# Nanobody design against centrosome-associated protein 350

This site on centrosome-associated protein 350 mixes aromatic and aliphatic side chains with lysines and exposed loop backbone. A binder has to cover the greasy surface without leaving buried polar groups unpaired. All structures and binding changes here come from computation, with nothing measured in the lab.

Target: GSSGSSGVEHEQQVTESPSLASVPTADELFDFHIGDRVLIGNVQPGILRFKGETSFAKGFWAGVELDKPEGNNNGTYDGIAYFECKEKHGIFAPPQKISHIPENFDDYVDINEDEDSGPSSG

Starting nanobody: QVQLQESGGGLVQAGDSLRLSCAASGRISSSYAMGWFRQAPGKEREFVAASGWSTYYADSVKGRFTISRNNAKNTVYLQMNSLKPEDTAVYYCVADRDSDAFYIVGDTVIDYWGQGTQVTVSS

The predicted pose of the binder on its target:
Amino acid sequence: GSSGSSGVEHEQQVTESPSLASVPTADELFDFHIGDRVLIGNVQPGILRFKGETSFAKGFWAGVELDKPEGNNNGTYDGIAYFECKEKHGIFAPPQKISHIPENFDDYVDINEDEDSGPSSG
Amino acid sequence: QVQLQESGGGLVQAGDSLRLSCAASGRISSSYAMGWFRQAPGKEREFVAASGWSTYYADSVKGRFTISRNNAKNTVYLQMNSLKPEDTAVYYCVADRDSDAFYIVGDTVIDYWGQGTQVTVSS
Repeated sequence: GSSGSSGVEHEQQVTESPSLASVPTADELFDFHIGDRVLIGNVQPGILRFKGETSFAKGFWAGVELDKPEGNNNGTYDGIAYFECKEKHGIFAPPQKISHIPENFDDYVDINEDEDSGPSSG
Repeated sequence: QVQLQESGGGLVQAGDSLRLSCAASGRISSSYAMGWFRQAPGKEREFVAASGWSTYYADSVKGRFTISRNNAKNTVYLQMNSLKPEDTAVYYCVADRDSDAFYIVGDTVIDYWGQGTQVTVSS
């Protein structure tokens, strides 16, 4: 008989994602400045407090202080402070999730001044 | 419309194994990162595992759970060995185009979520 099969084989196919290890990360937020009003996911407003590389993951990252406590940190991750904000107001996201606030966003925020906003279903 | 469909949950005893599957449809391609979060009763959702540019595991499951992926079927799997009562939770499949660092970004910025499948581990 032929050689036996490996006992650790599974239906495992690792996607061929690009490797970024040897090239410095470009400033993918060059059009943004610390202190700018930004949106995360085109819907959640906040203030850009950090942009750059981090110790927790490869790539370029934004740190944002959200207006509402819908984040998951206070600006510190894994013992390293990248910025400072109230607990649950901080969030880190890749640059693709960050956008400038449209000129009419103050009108949008006024419309959303909703004291009894329940979560949407889903 | 992009959808994620979980399967494979159920009731098992401590020490048992289960394999969860999550099939992606719509525009989710093999370039999307996919992974799992879970939510135990009365707890916040927590990261479990991710398969993207790299493979990541929460410390609480490392060595017991294995994430794998079949790109041709656009399906991600979570092999869960040596289950403990603490693993009891609803397990959610997730997918995102822009990040595989789900342990950082959390549930606020991940684009696609399944409806969840219940895993219950009795002692």

Numbering is sequential along each chain and follows no antibody scheme. Mutations are always in the binder, and each variant is compared with its parent, the best design so far.

## CDR3 on the hydrophobic surface

With I104V and T108W, predicted affinity rises. In a shifted pose, the smaller V104 still touches target F56, W61 and Y77 and keeps its backbone hydrogen bond to N72, but loses F92. W108 retains threonine's contact with target I91 and a hydrogen bond to the E70 backbone, while also reaching I40, Q44 and L66. The indole's wider coverage may explain the gain, though neither mutation is tested alone. Both carry forward.

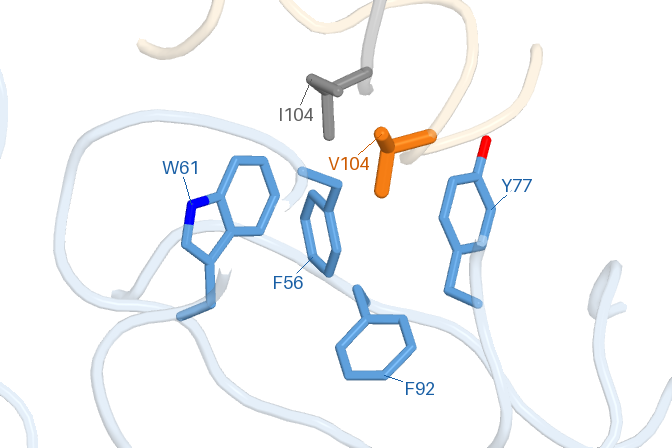
I104V, with the old side chain gray, the new one orange, and target F56, W61, Y77 and F92 blue. These views use one predicted model apiece and draw its polar contacts as dashes; the text follows the consensus of the predictions, so the two can differ.

## The CDR1 and CDR2 rim and the length of CDR3

S31V with I110Y sends computed binding sharply down. In the parent, CDR1 residue S31 only grazes target S19 and L20, and I110 in CDR3 has no lasting partner. The variant cannot be placed reliably on the target, which these sparse contacts do not explain.

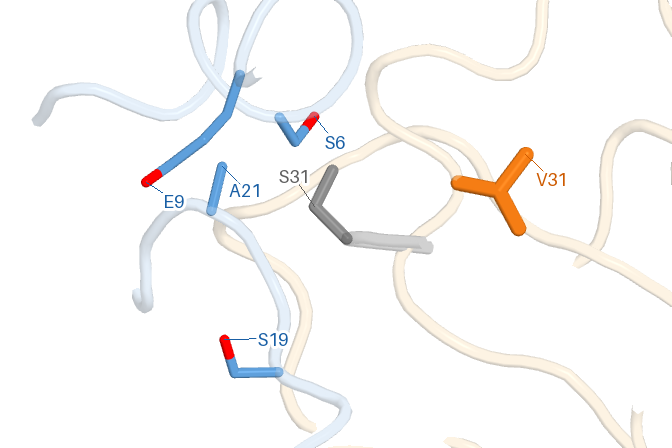
S31V laid onto the parent's pose, near target S6, E9, S19 and A21.

Predicted affinity falls steeply for A33Y plus D111S. A33 in CDR1 scarcely meets target L20, whereas binder D111 forms a salt bridge with target K97. No dependable pose emerges. Serine cannot supply the missing charge, but tyrosine's bulk could also be responsible.

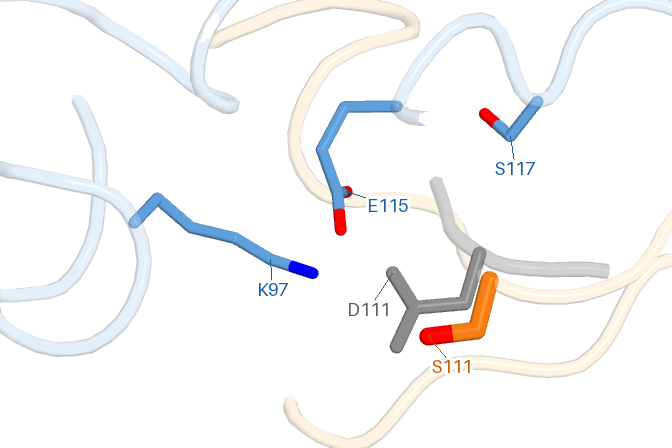
D111S laid onto the parent's pose, with target K97, E115 and S117.

Pairing S31T with A101P takes computed binding far down and leaves the pose uncertain. Binder S31 is peripheral, while A101 rests against target W61. Proline might distort CDR3 at that contact, although its effect is not separated from the threonine's.

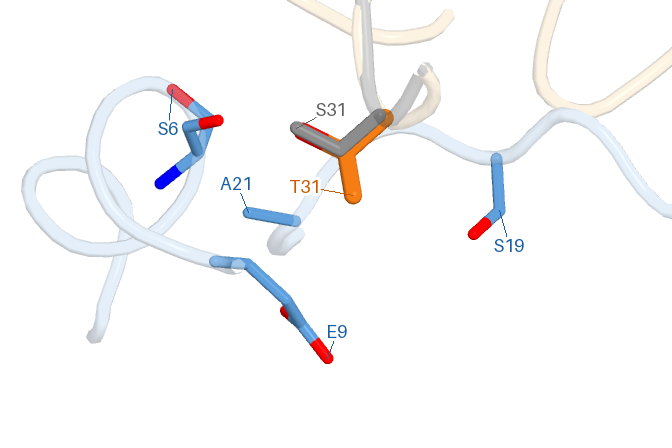
S31T superimposed on the parent's pose, beside target S6, E9, S19 and A21.

For D100Y and W108Q, predicted affinity falls heavily, and no clear binding mode remains. Binder D100 has no consistent contact in the parent, but W108 covers target I40, Q44, L66 and I91. Glutamine is plausibly too slender and polar to replace that ring.

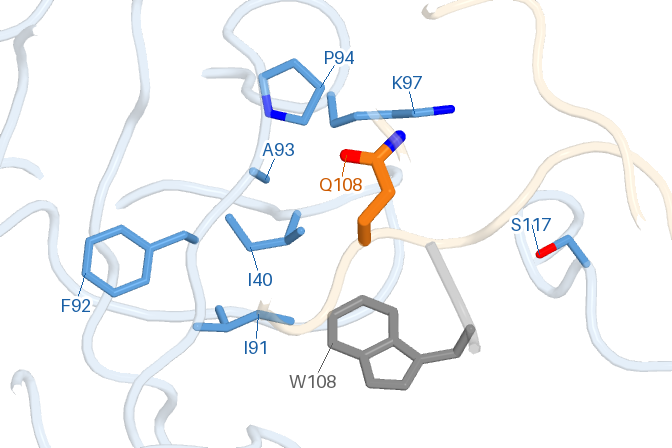
W108Q laid onto the parent's pose, among target I40, I91, F92, P94 and K97.

Computed binding goes down a long way with R97A and A101T. Binder R97 has no regular partner, and A101 lies on target W61. A branched threonine may not fit where the methyl group sits, but there is no trustworthy pose to confirm this.

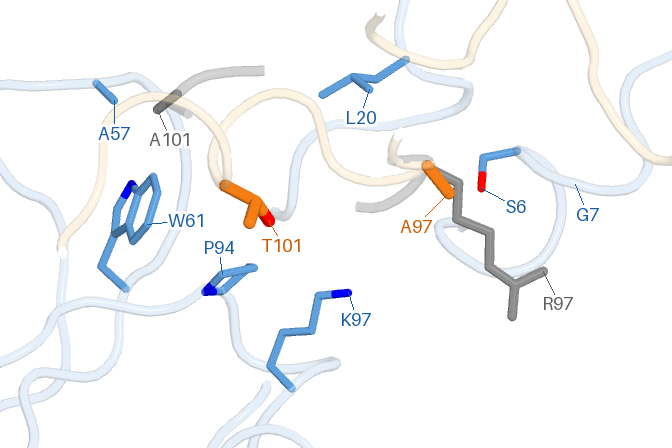
A101T and R97A on the parent's pose, with target L20, A57, W61, P94 and K97.

S30D in CDR1 and G52Y in CDR2 bring a large fall in predicted affinity. Both original residues brush target P18, and binder S30 also skims target S19. Added charge or bulk may disturb this rim, but such light contacts leave the cause open, and the variant's pose is unresolved.

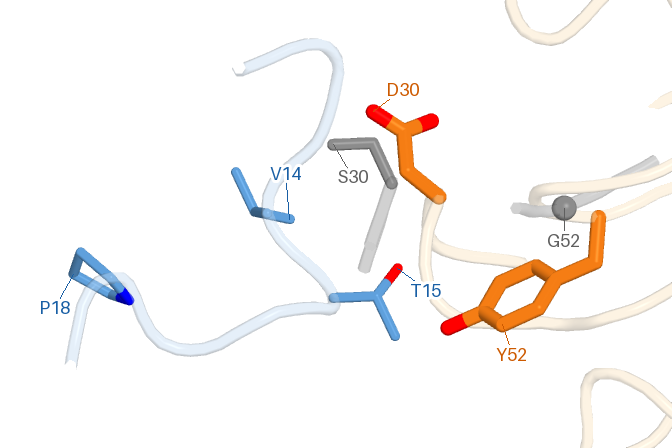
S30D and G52Y near target V14, T15 and P18.

When W108H accompanies I110Y, computed binding goes down sharply and the placement becomes unreliable. Histidine offers less nonpolar surface than tryptophan to target I40, L66 and I91. However, I110Y, at a position without stable contact, also appears in an earlier steep loss, so histidine cannot take sole blame.

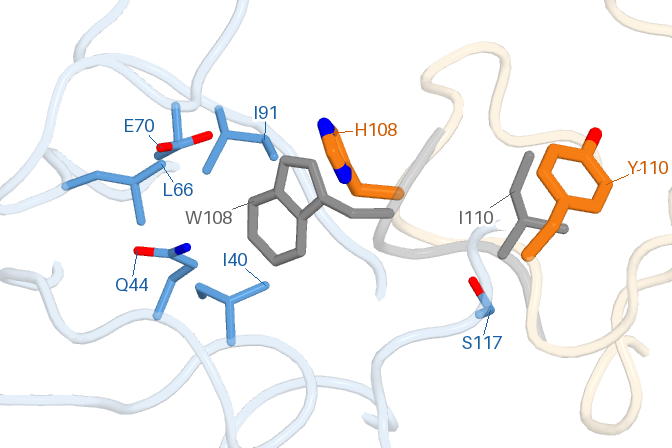
W108H and I110Y laid onto the parent's pose, with target I40, Q44, L66, E70 and I91.

## The middle of CDR3 and the target's loops

S31T and Y103I together make predicted affinity fall greatly. Binder S31 makes only glancing contact, but Y103 hydrogen-bonds to the backbone of target F56 and uses its own backbone to bond with target Y77. Isoleucine removes both ring and hydroxyl, which may be why no convincing pose appears.

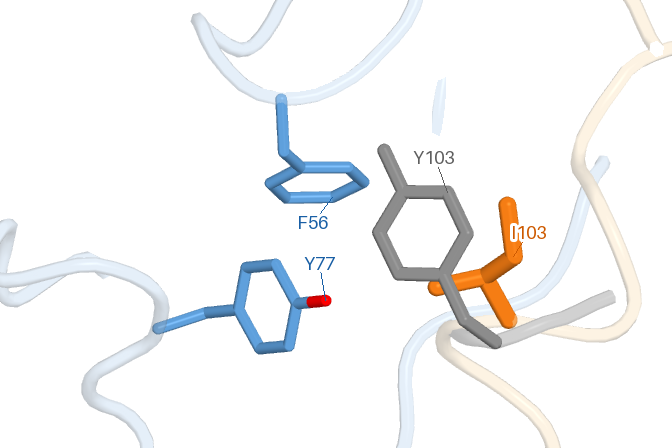
Y103I beside target F56 and Y77.

With R97L and Y103L, computed binding goes far down, again without a settled pose. Binder R97 has no persistent contact to lose, while leucine cannot reproduce tyrosine's side-chain bond to target F56. The two aliphatic replacements suggest a preference for a ring at 103, though each comes with another mutation.

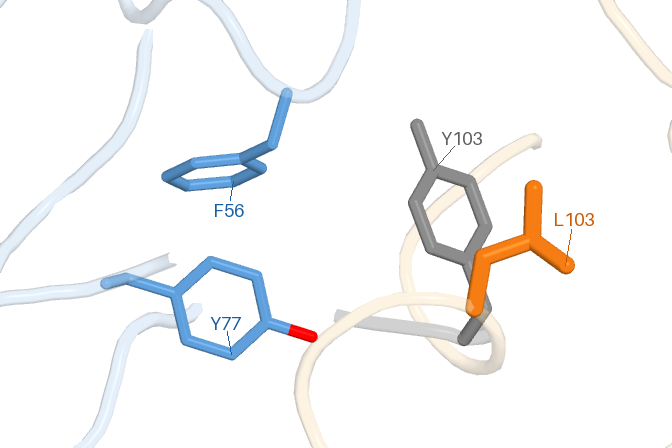
Y103L beside target F56 and Y77.

With R97E and G106P, predicted affinity rises strongly. Binder E97, like the arginine before it, holds no steady contact. G106 only grazes target N72, whereas P106 lies against N72 and I91 in a shifted pose. Proline may add packing and stiffen the loop, and the charge reversal may suit the lysine-bearing site; their shares are unknown. Both join the parent.

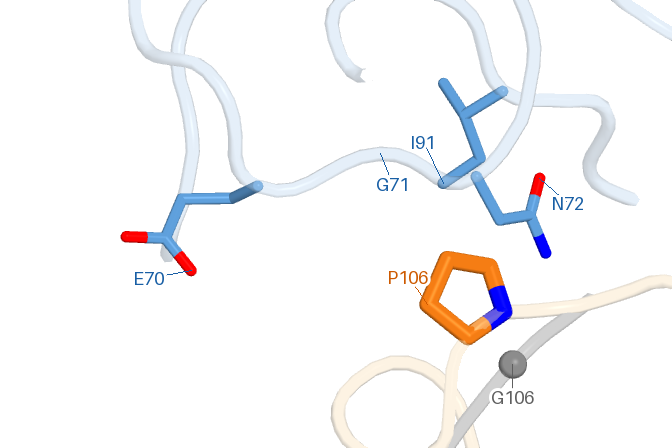
G106P with target E70, G71, N72 and I91, the old binder laid onto the new pose.

Computed binding goes up for Y103F plus V105I. F103 gives up the hydrogen bond to the target F56 backbone, but presses against F56 and Y77 and keeps its backbone bond to Y77. I105 stays on target W61. The pose adjusts, and binder V104 gains contact with target F92. Better nonpolar packing seems to outweigh the lost hydroxyl, and both mutations are kept.

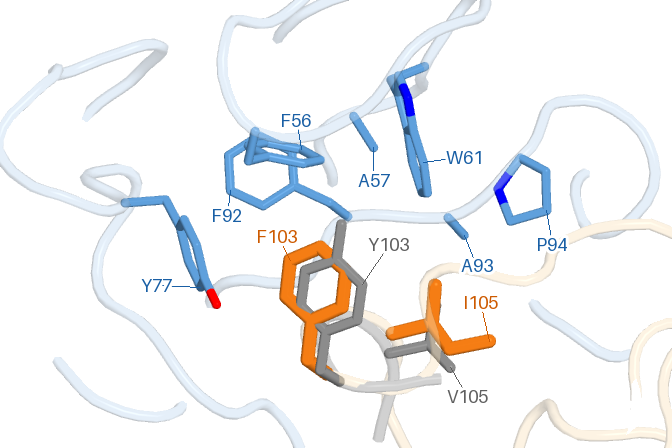
Y103F and V105I among target F56, W61, Y77, F92 and P94.

F103Y combined with I105W makes predicted affinity fall steeply. Y103 regains the bond to the target F56 backbone but loses the ring packing and the bond to Y77. W105 extends beyond target W61 to P94 and K97. As the pose moves, binder P106 picks up target G71 and N72, and binder W108 leans on target E70, while binder W53 leaves target K58. Since earlier parents tolerate Y103, an oversized W105 is the likelier cause.

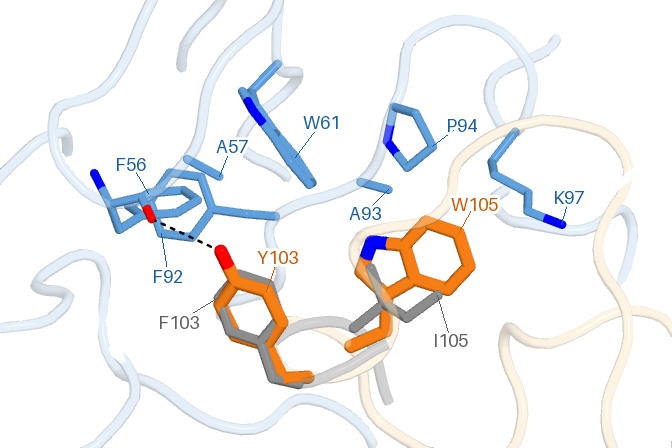
I105W and F103Y with target F56, W61, P94 and K97, the old binder laid onto the new pose.

## The CDR3 flanks and target K97

Predicted affinity falls with W108Y and V109Q. Y108 contacts target Q44 and E70 and hydrogen-bonds to both, but no longer reaches I40 or L66. Q109 touches target I91, giving up valine's packing and backbone bond with target K97. The shifted pose adds a hydrogen bond from binder Y56 to the target K58 backbone, yet the new polar contacts apparently do not repay the losses.

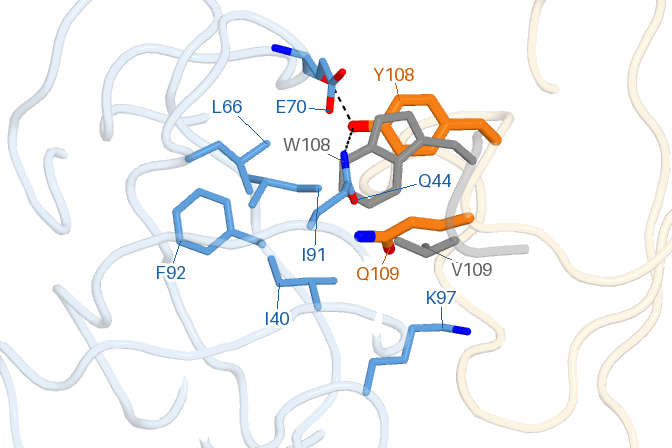
W108Y and V109Q with target I40, Q44, L66, E70, I91 and K97.

D98G and D111E take computed binding down. Both aspartates form salt bridges with target K97, and binder D98 also rests against target Q96 and K97. After the pose shifts, G98 only skims target P94 and Q96, E111 hardly meets target K97, and binder V104 loses target W61. Glutamate keeps the charge without keeping the bridge, suggesting that geometry matters too.

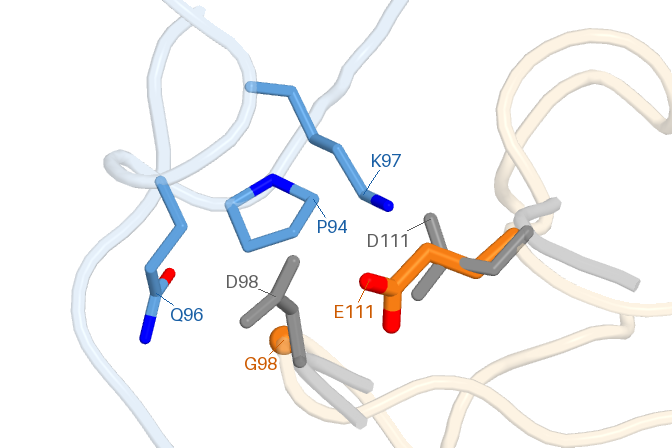
D98G and D111E near target P94, Q96 and K97.

For D96L with V104T, computed binding goes down drastically, and no reliable pose is found. Leucine cannot form the salt bridge that binder D96 makes with target K97. Threonine puts a hydroxyl where V104 nestles among target F56, W61, Y77 and F92. Either change could account for the loss.

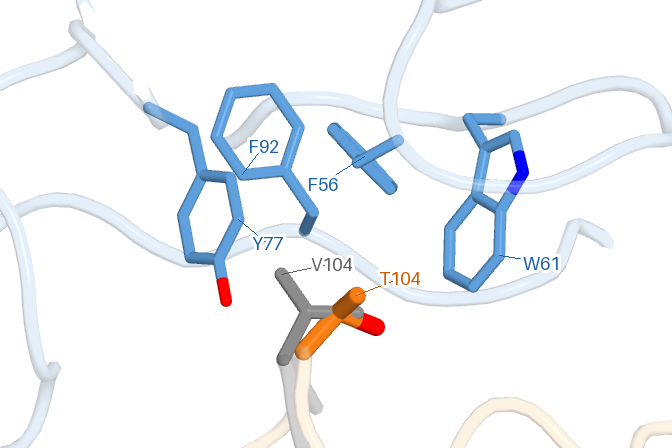
V104T laid onto the parent's pose, among target F56, W61, Y77 and F92.

## The interface as a whole

The best design carries R97E, Y103F, I104V, V105I, G106P and T108W. Its predicted affinity is far above that of the starting nanobody, and its interface is modelled with confidence.

Final sequence: QVQLQESGGGLVQAGDSLRLSCAASGRISSSYAMGWFRQAPGKEREFVAASGWSTYYADSVKGRFTISRNNAKNTVYLQMNSLKPEDTAVYYCVADEDSDAFFVIPDWVIDYWGQGTQVTVSS

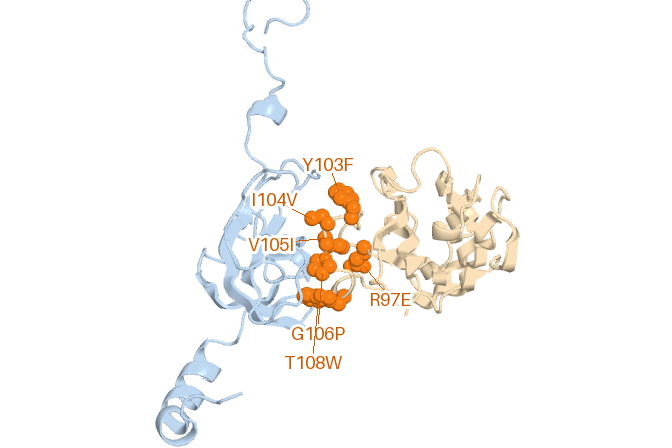
The final complex, with the target pale blue, the binder pale orange, and side chains that differ from the start as orange spheres.

The predictions favor an interface carried by CDR3, supported by binder W53 on target K58. Against the target's F56, W61, Y77 and F92, they favor a small A101, an aromatic F103 and the aliphatic V104 and I105. Alongside these, binder P106 suits target I91, and a broad W108 spans target I40, Q44 and L66. The binder's short acids D96, D98 and D111 pair with target K97, while hydrogen bonds involving backbone tie the loop to target E70, N72, Y77 and K97.

Because mutations come in pairs, individual preferences remain inferences. On that basis, the predictions argue against replacing those aspartates, putting proline or threonine at binder position 101, removing the ring at 103, placing tryptophan at 105, shrinking 108, making 104 or 109 polar, or introducing tyrosine at 110. None of the variants that alter CDR1 or CDR2 improves computed binding.